Designing a minibinder for an ankyrin repeat protein

The target is an ankyrin repeat domain-containing protein from Actinomycetes.

Target sequence: GPRRTRLLLDHGAEIDGRGAHPAFGGRTPYELAMLNGHREVAEILRVAGASGELGPQDQFVAACLRGDRAAATAAPELLAQALADTPDLINRAAEHGHRAAVRLLVDLGFDVNHRRRSTPLHEAAWNDDVPMAETLVALGADPTIEDLDHEATPLEFAEYGQKEAAATYLRTLTDPPPGTV

Starting binder sequence: SDAEKERQARELADFYNTQLDRLGAEVEQSDPESPAVIKEVVEKFLEIWDRVAEGAEQIGPEYFRDFFFPRN

A model of the two together, with the target as the first chain:
């Protein structure tokens, strides 16, 4: 009824008023929650009155990042735009630990070695995420690529961050120990 | 430095995503049509949002356009 409608309208304006913040790229709270994969929260925000639509390109990006192959293959022009405008989607998927999304993005033509400032393998190393590191290497990730800022390899990222599992795995790729033939 | 600010930005983005994952789990265990649940979720969300925005202003907004992407 009217009381519920007024409550929802009050929340919607309060939520949307924060969406103009430059730190969030001008995205509304709903848009950002959807792009970050927080769909349950995003739907509560929409019910509460937040502005609730992603544009087609953002919908496509979100589908890629959740590993939705059917949605990602349905719009070749949106894929072409994503390859041109957001080649670092694979870095983002690796950072977030979403192995199915990483596999999808490679299948779609994204570069497993893409270096925005670091490569996807650097992200896995920093996160101590051995399953992701294994996935990336199987897809052709080059463990010798240095990041832009420190000229450091993924192994050096893991060592600096004291990420022991990732470092152990990455050592097996770049410097086999003596006596392990 | 730019590398230090990028590290700070990643940590803040990780905080945001962790808090939103936790809030999403609470929503999954709740009645999403309940006005009380909606109110609580919105209040918690806005607190997280305001906290992250404050940190992001101190670091610099250009470091965040690419770090608020989905997990899982």
């Amino acid at each position: 009824g009217p009381r519920r409608t007024r409550l929802l309208l009050d929340h919607g304006a309060e939520i949307d008023g924060r969406g103009a913040h430059p730190a969030f790229g001008g995205r509304t709270p709903y848009e950002l929650a959807m792009l970050n994969g927080h769909r349950e929260v995003a739907e509560i925000l929409r019910v509460a009155g937040a502005s609730g639509e992603l544009g087609p390109q953002d919908q496509f990006v979100a589908a890629c990042l959740r590993g939705d192959r059917a949605a990602a293959t349905a719009a070749p022009e949106l894929l072409a735009q994503a390859l041109a405008d957001t080649p670092d989607l694979i870095n983002r998927a690796a950072e977030h630990g979403h192995r199915a999304a990483v596999r999808l993005l490679v299948d779609l033509g994204f570069d497993v070695n893409h270096r925005r400032r670091s490569t996807p393998l650097h992200e896995a190393a920093w996160n101590d995420d051995v399953p992701m590191a294994e996935t990336l290497v199987a897809l052709g990730a080059d463990p010798t690529i240095e990041d832009l800022d420190h000229e450091a390899t993924p192994l050096e990222f893991a060592e600096y961050g004291q990420k022991e599992a990732a470092a152990t795995y990455l050592r097996t790729l770049t410097d086999p120990p003596p006596g392990t033939v | 430095s730019d590398a230090e600010k990028e590290r700070q930005a990643r940590e803040l983005a990780d905080f945001y995503n962790t808090q939103l994952d936790r809030l999403g789990a609470e929503v999954e265990q709740s009645d999403p049509e309940s006005p009380a649940v909606i109110k609580e979720v919105v209040e918690k969300f806005l607190e997280i949002w305001d906290r992250v925005a404050e940190g992001a202003e101190q670091i610099g907004p250009e470091y965040f356009r690419d770090f608020f992407f989905p997990r899982n």

Every structure and every effect on binding described here is a computed estimate, and none has been measured.

1. If you tried P70R/N72Q in the starting binder, our first template, what predicted outcome would you anticipate? Essentially no change. In the binder's tail, P70 only grazes target L35, N36 and L65, while R70 rests against target H96 and makes a backbone hydrogen bond to it. The tail's faint contact at position 72 disappears, as does the contact of binder V42 with target H11. The exchange brings no net gain, so the template stays.

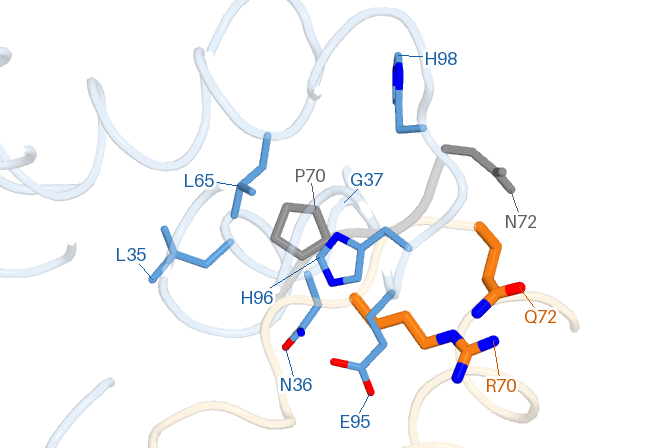
P70R/N72Q near target L35, N36, H96 and H98, with old side chains in gray, new ones in orange and target residues in blue. Throughout, dashed lines are the polar contacts of just the one model drawn; the text goes by what most predictions agree on, which may be fewer bonds.

2. Does predicted binding survive I38L/F68R intact? No, it weakens, and the binder can no longer be placed reliably. In the template, I38 in helix 2 meets target L8, I44 and A48, and F68 in helix 3 lies against target F24 and L32. Both a reshaped side chain at 38 and a charge at 68 could disturb these hydrophobic patches, but the step cannot separate them.

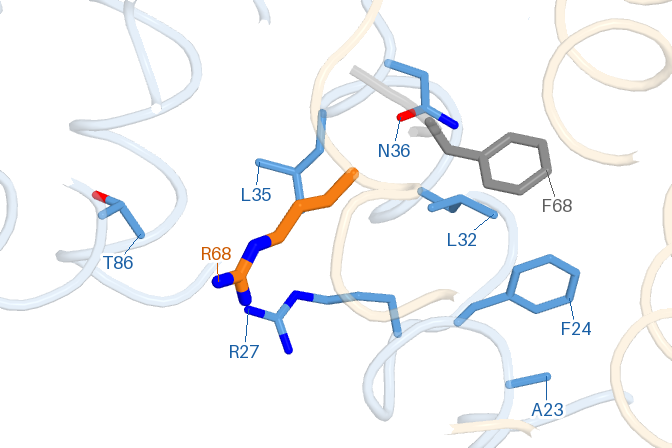
F68R with target F24, L32, L35 and N36.

3. True or false: F69V/P70G lowers the binder's predicted affinity. False; it barely shifts, and the template is unchanged. Binder F69 touches target L65 and R92 and makes a backbone hydrogen bond to target N36, whereas V69 just skims target F24 and R27. G70 is as loosely engaged as the proline was. The tail's original contacts appear dispensable.

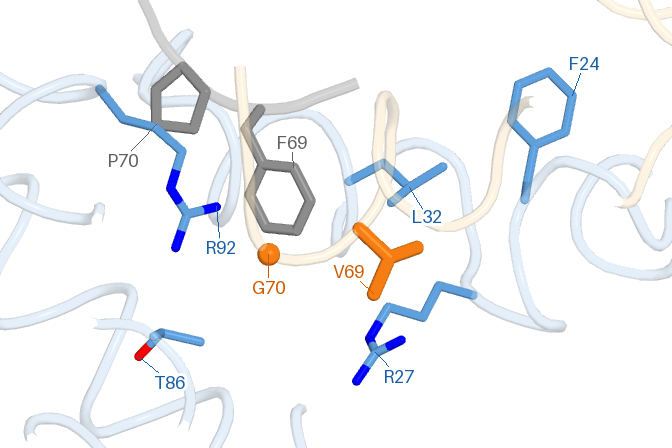
F69V/P70G near target F24, R27, T86 and R92.

4. What would you expect N17P to do to modelled binding? It brings a decline, with no dependable bound arrangement. Binder N17 sits within helix 1, against target H38. Proline lacks the backbone NH that a helix needs for hydrogen bonding, so it probably distorts this stretch as well as removing the asparagine's contact.

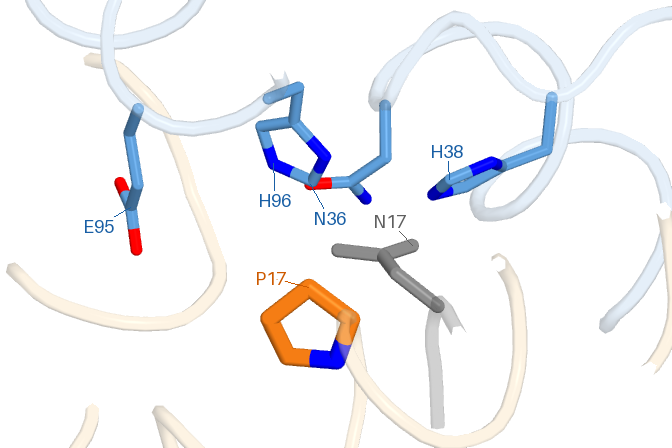
N17P with target N36, H38, E95 and H96.

5. Does computed binding hold up under V27N/L46D? No, it weakens, and the binder's position becomes uncertain. Binder V27 in helix 1 leans on target E40 and I44, and binder L46 in helix 2 covers target E14, I15 and R18. Both replacements put polar groups where hydrocarbon was, and the aspartate might also repel target E14. Either could be responsible.

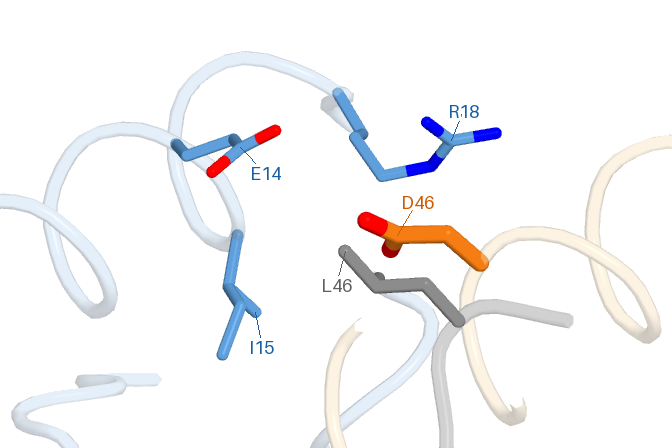
L46D beside target E14, I15 and R18.

6. True or false: F68L makes the binder weaker in the prediction. False; it performs about as well, and the template is kept. Binder L68 holds on to target F24 but gives up target L32 and the backbone hydrogen bond to N36. Meanwhile, binder R10 reaches target W126, and binder Y16 hydrogen-bonds to target N36. A smaller hydrophobic residue seems sufficient at 68.

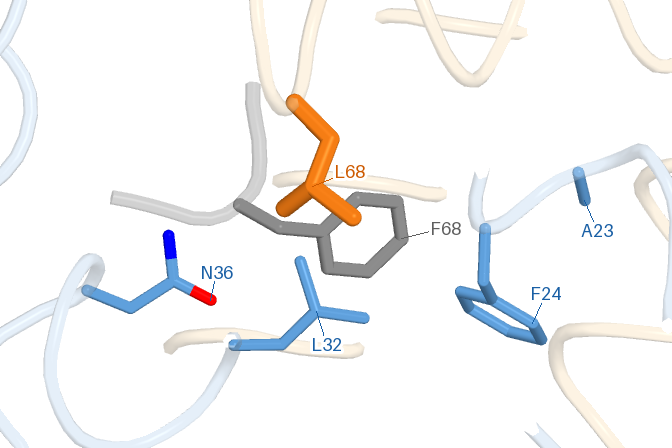
F68L with target A23, F24, L32 and N36.

7. If you tried L20Y/P70L, what would you anticipate for predicted binding? Much the same result, so neither is adopted. Binder L20 in helix 1 spans target H38 and V41, while the tyrosine keeps only H38. Binder N17 gains a hydrogen bond to that histidine, which may compensate. Binder L70 finds no lasting partner, another hint that this tail position matters little.

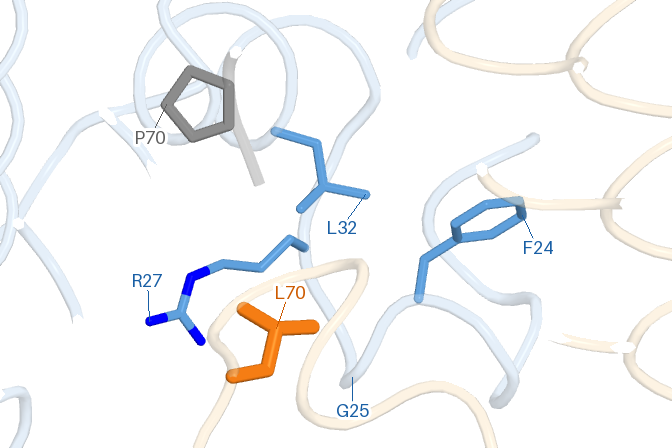
P70L near target F24, G25, R27 and L32.

8. Does modelled binding come through I38M intact? No, it weakens, and no trustworthy complex emerges. Methionine is hydrophobic too, but it is longer and more flexible than the branched isoleucine that fits against target L8, I44 and A48. Shape therefore seems to matter at binder position 38. The leucine in step 2 may have had a similar problem, though it was not tested alone.

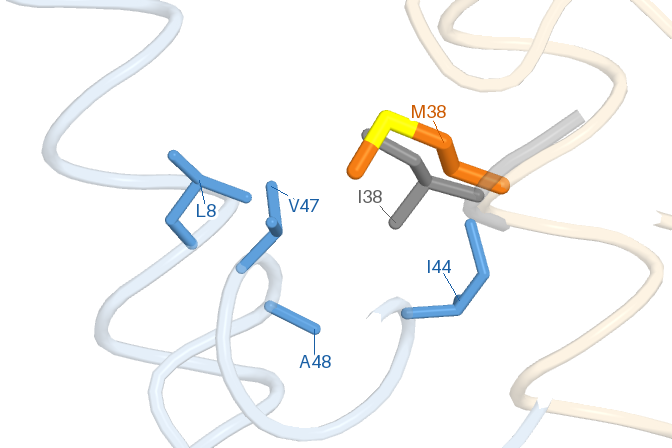
I38M among target L8, I44, V47 and A48.

9. True or false: F67R reduces predicted binding. False, it makes a far stronger binder in the model, and this becomes the template. Binder F67 in helix 3 only brushes target E95 and H96. R67 lies near target R117, a like charge that hardly explains the gain. Nearby, binder R65 settles against target A23 and G25, and binder F69 trades target R92 for L32. The benefit may come from this rearrangement, or from shedding a poorly buried aromatic ring.

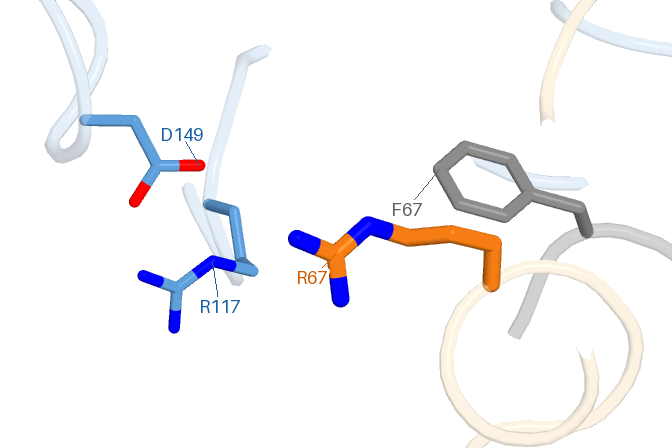
F67R with target R117 and D149.

10. What predicted outcome would you anticipate from E28Y/P32F? A decline, so both are dropped. Y28 removes a like-charge pairing between binder helix 1 and target E40, but makes no stable contact of its own. Binder F32 presses on target I44, which the proline scarcely reached. These changes look harmless, yet binder R65 loses target A23 and G25. The loop proline may help position the helices, though the cause is unresolved.

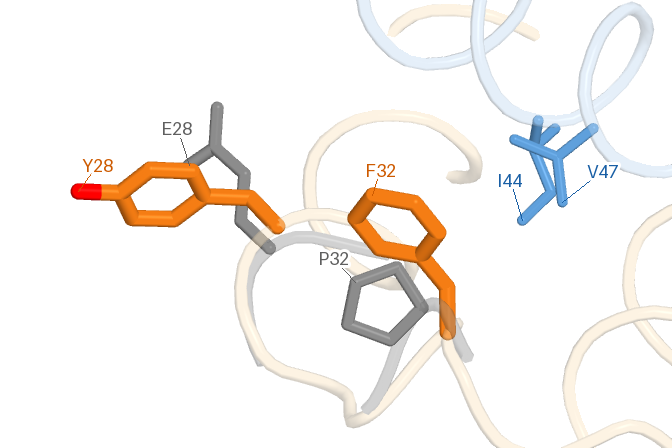
E28Y/P32F, with target I44 and V47 drawn.

11. Does predicted binding withstand A36V/L46D? No, it falls sharply, and the binder has no reliable placement. Binder A36 has no regular target partner, although valine could be less comfortable in helix 2. Aspartate again replaces the binder leucine that covers target E14, I15 and R18. Its presence here and in step 5 makes L46D the main suspect, without isolating it.

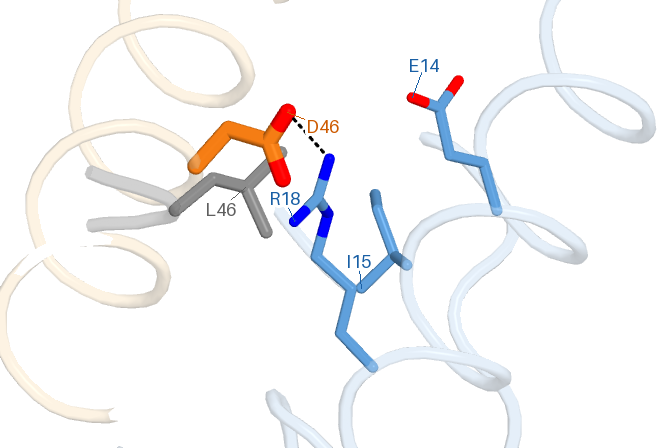
L46D next to target E14, I15 and R18.

12. True or false: D14R/L20M weakens computed binding. False, it strengthens it, and both replacements enter the template. Binder D14 in helix 1 hardly reaches target W126 and N127. The longer, positive R14 lies along target N127 and forms a salt bridge with D129. Binder M20 preserves the contacts with target H38 and V41, and binder I38 picks up target L8. The salt bridge is a plausible cause, but the methionine may contribute.

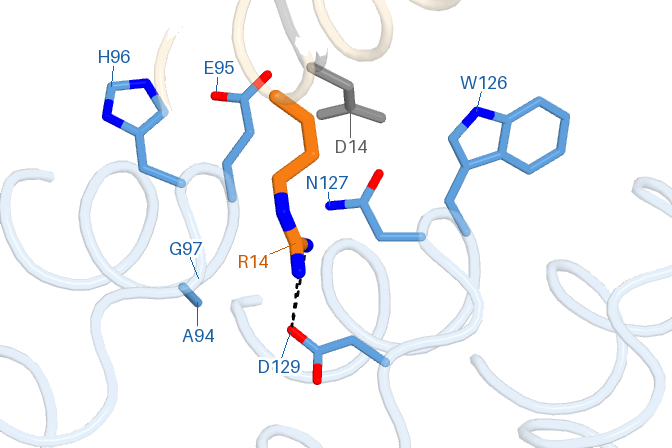
D14R with target W126, N127 and D129.

13. If you tried A53L/F69V, how would you expect modelled binding to respond? It improves, and the pair is carried forward. Binder A53 in helix 2 touches target H21 and F24, and leucine extends that coverage to R18. Binder V69 keeps target F24 but releases L32. Elsewhere, binder E6 forms a salt bridge with target R117, Y16 meets target H38, and the F68 backbone bonds to target N36, while binder W49 and E57 lose target P29 and H21, respectively. Fuller packing at 53 may help, but neither replacement is tested alone.

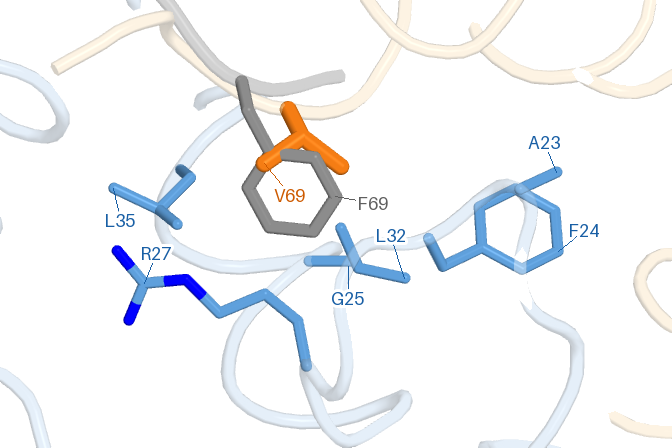
F69V near target F24, R27 and L32.

14. Is predicted binding intact after R10A? No, it weakens, and the arginine stays. Binder R10 in helix 1 pairs its charge with target E123 and lays its long side chain against target W126 and F157. Alanine can do neither and only grazes target E95. The salt bridge from binder E6 to target R117 also goes, suggesting that R10 steadies this end of the helix on the target.

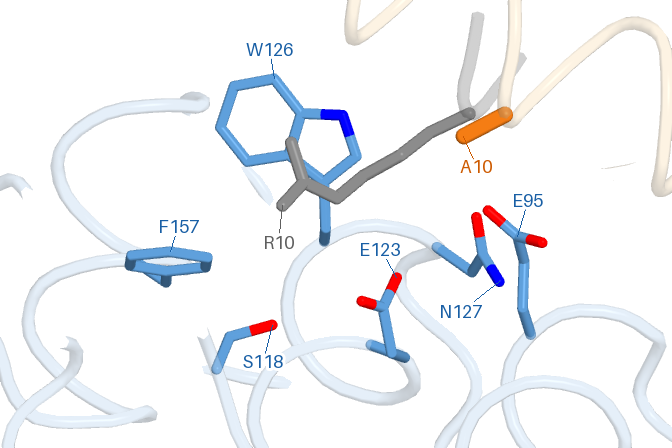
R10A with target E95, E123, W126 and F157.

15. True or false: F64H/R71A costs the binder predicted affinity. False; there is little difference, and the template stands. Binder F64 contacts target A23 and F24, whereas histidine merely skims A23. R71A removes both a contact and a possible repulsion with target R116. New hydrogen bonds join binder E11 to target W126 and binder Y16 to the backbone of target A33, while binder R14 nears the like-charged target K163. The gains and losses may cancel.

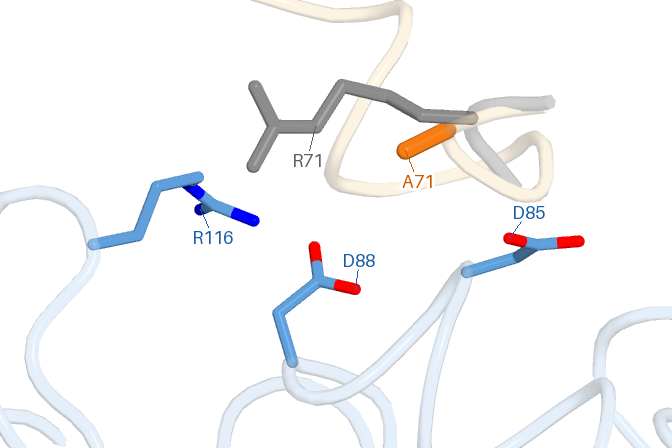
R71A near target D85, D88 and R116.

16. What computed outcome would you anticipate for A13S? Essentially no change, and the alanine is retained. Serine turns a marginal contact between binder helix 1 and target E95 into a hydrogen bond. However, binder V42 loses target H11, and binder D66 loses its salt bridge with target R116. An added hydrogen bond need not pay off, since both partners must give up bonds to water.

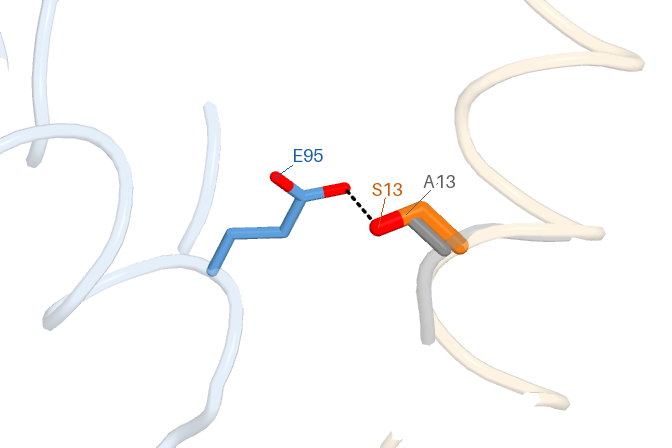
A13S beside target E95.

17. Does modelled binding survive F45Q/L46N intact? No, it weakens, and the template keeps its residues. In helix 2, Q45 retains target L45 but loses P29. Binder N46 hydrogen-bonds to target E14 and still touches R18, but leaves I15. Binder V27 and E28 also come away from target E40. New contacts, including binder W49 with target P29, do not make up the difference, probably because the hydrophobic middle of the helix is now polar.

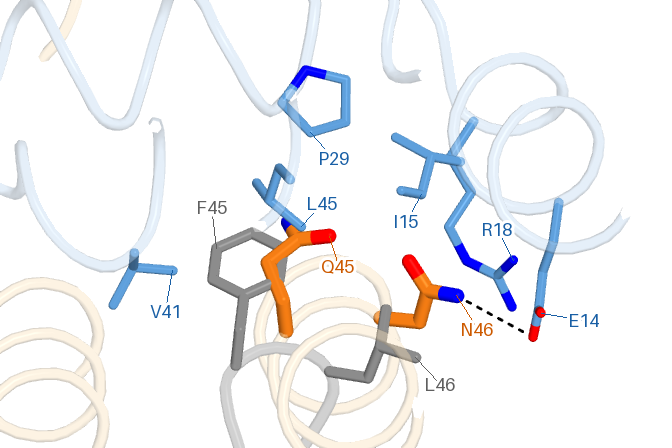
F45Q/L46N with target E14, I15, R18, P29 and L45.

18. True or false: L23K/K39S makes the binder weaker in the model. True, and neither replacement is kept. Binder K23 in helix 1 still touches target V41, as the leucine did, and binder S39 loses only a faint contact with target H11. The contacts say little about the decline. Placing a charge beside a hydrophobic valine could be costly, as could serine's lower preference for a helix.

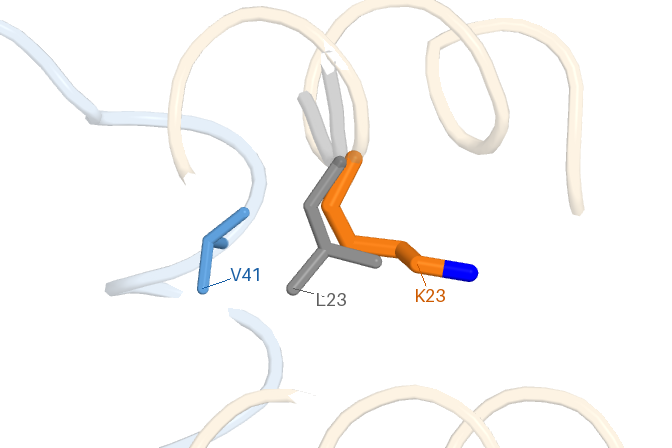
L23K beside target V41.

The best design is the template reached in step 13. It carries D14R/L20M/A53L/F67R/F69V, has a confidently modelled interface, and is predicted to bind far better than the starting binder.

Final binder sequence: SDAEKERQARELARFYNTQMDRLGAEVEQSDPESPAVIKEVVEKFLEIWDRVLEGAEQIGPEYFRDRFVPRN

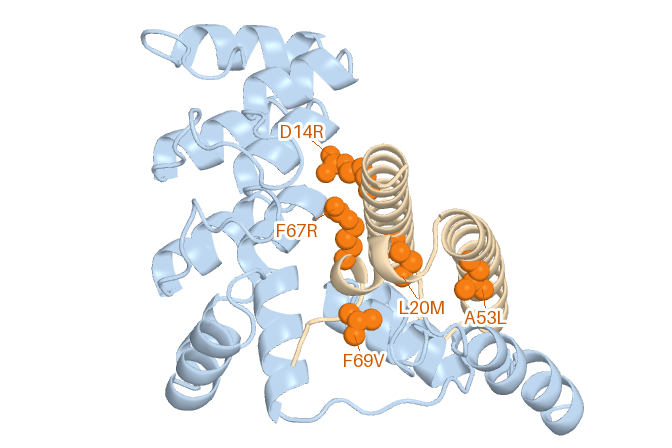
The whole final complex, with the target in pale blue, the binder in pale orange and the side chains that differ from the start as orange spheres.

The predictions favor a hydrophobic face on binder helix 2, with isoleucine at 38 against target I44 and A48, and F45 and L46 over target P29, L45 and I15. Binder W49, V52 and L53 gather around target F24, joined by F68, where leucine also serves. On helix 1, N17 and M20 meet target H38, and L23 and V27 cover target V41 and I44.

Beside this surface, the predictions favor arginines that reach the target's acidic residues. In the final model, binder R10 pairs with target E123 and lies against W126 and F157, R14 pairs with target D129, and R67 forms salt bridges with target E95 and E123, which were not seen when it was introduced. The binder's tail, from 69 to 72, appears tolerant of change.

The predictions argue against proline at 17, methionine at 38 and alanine at 10. Less certainly, because the replacements came in pairs, they also argue against polar or charged residues at 23, 27, 45 and especially 46.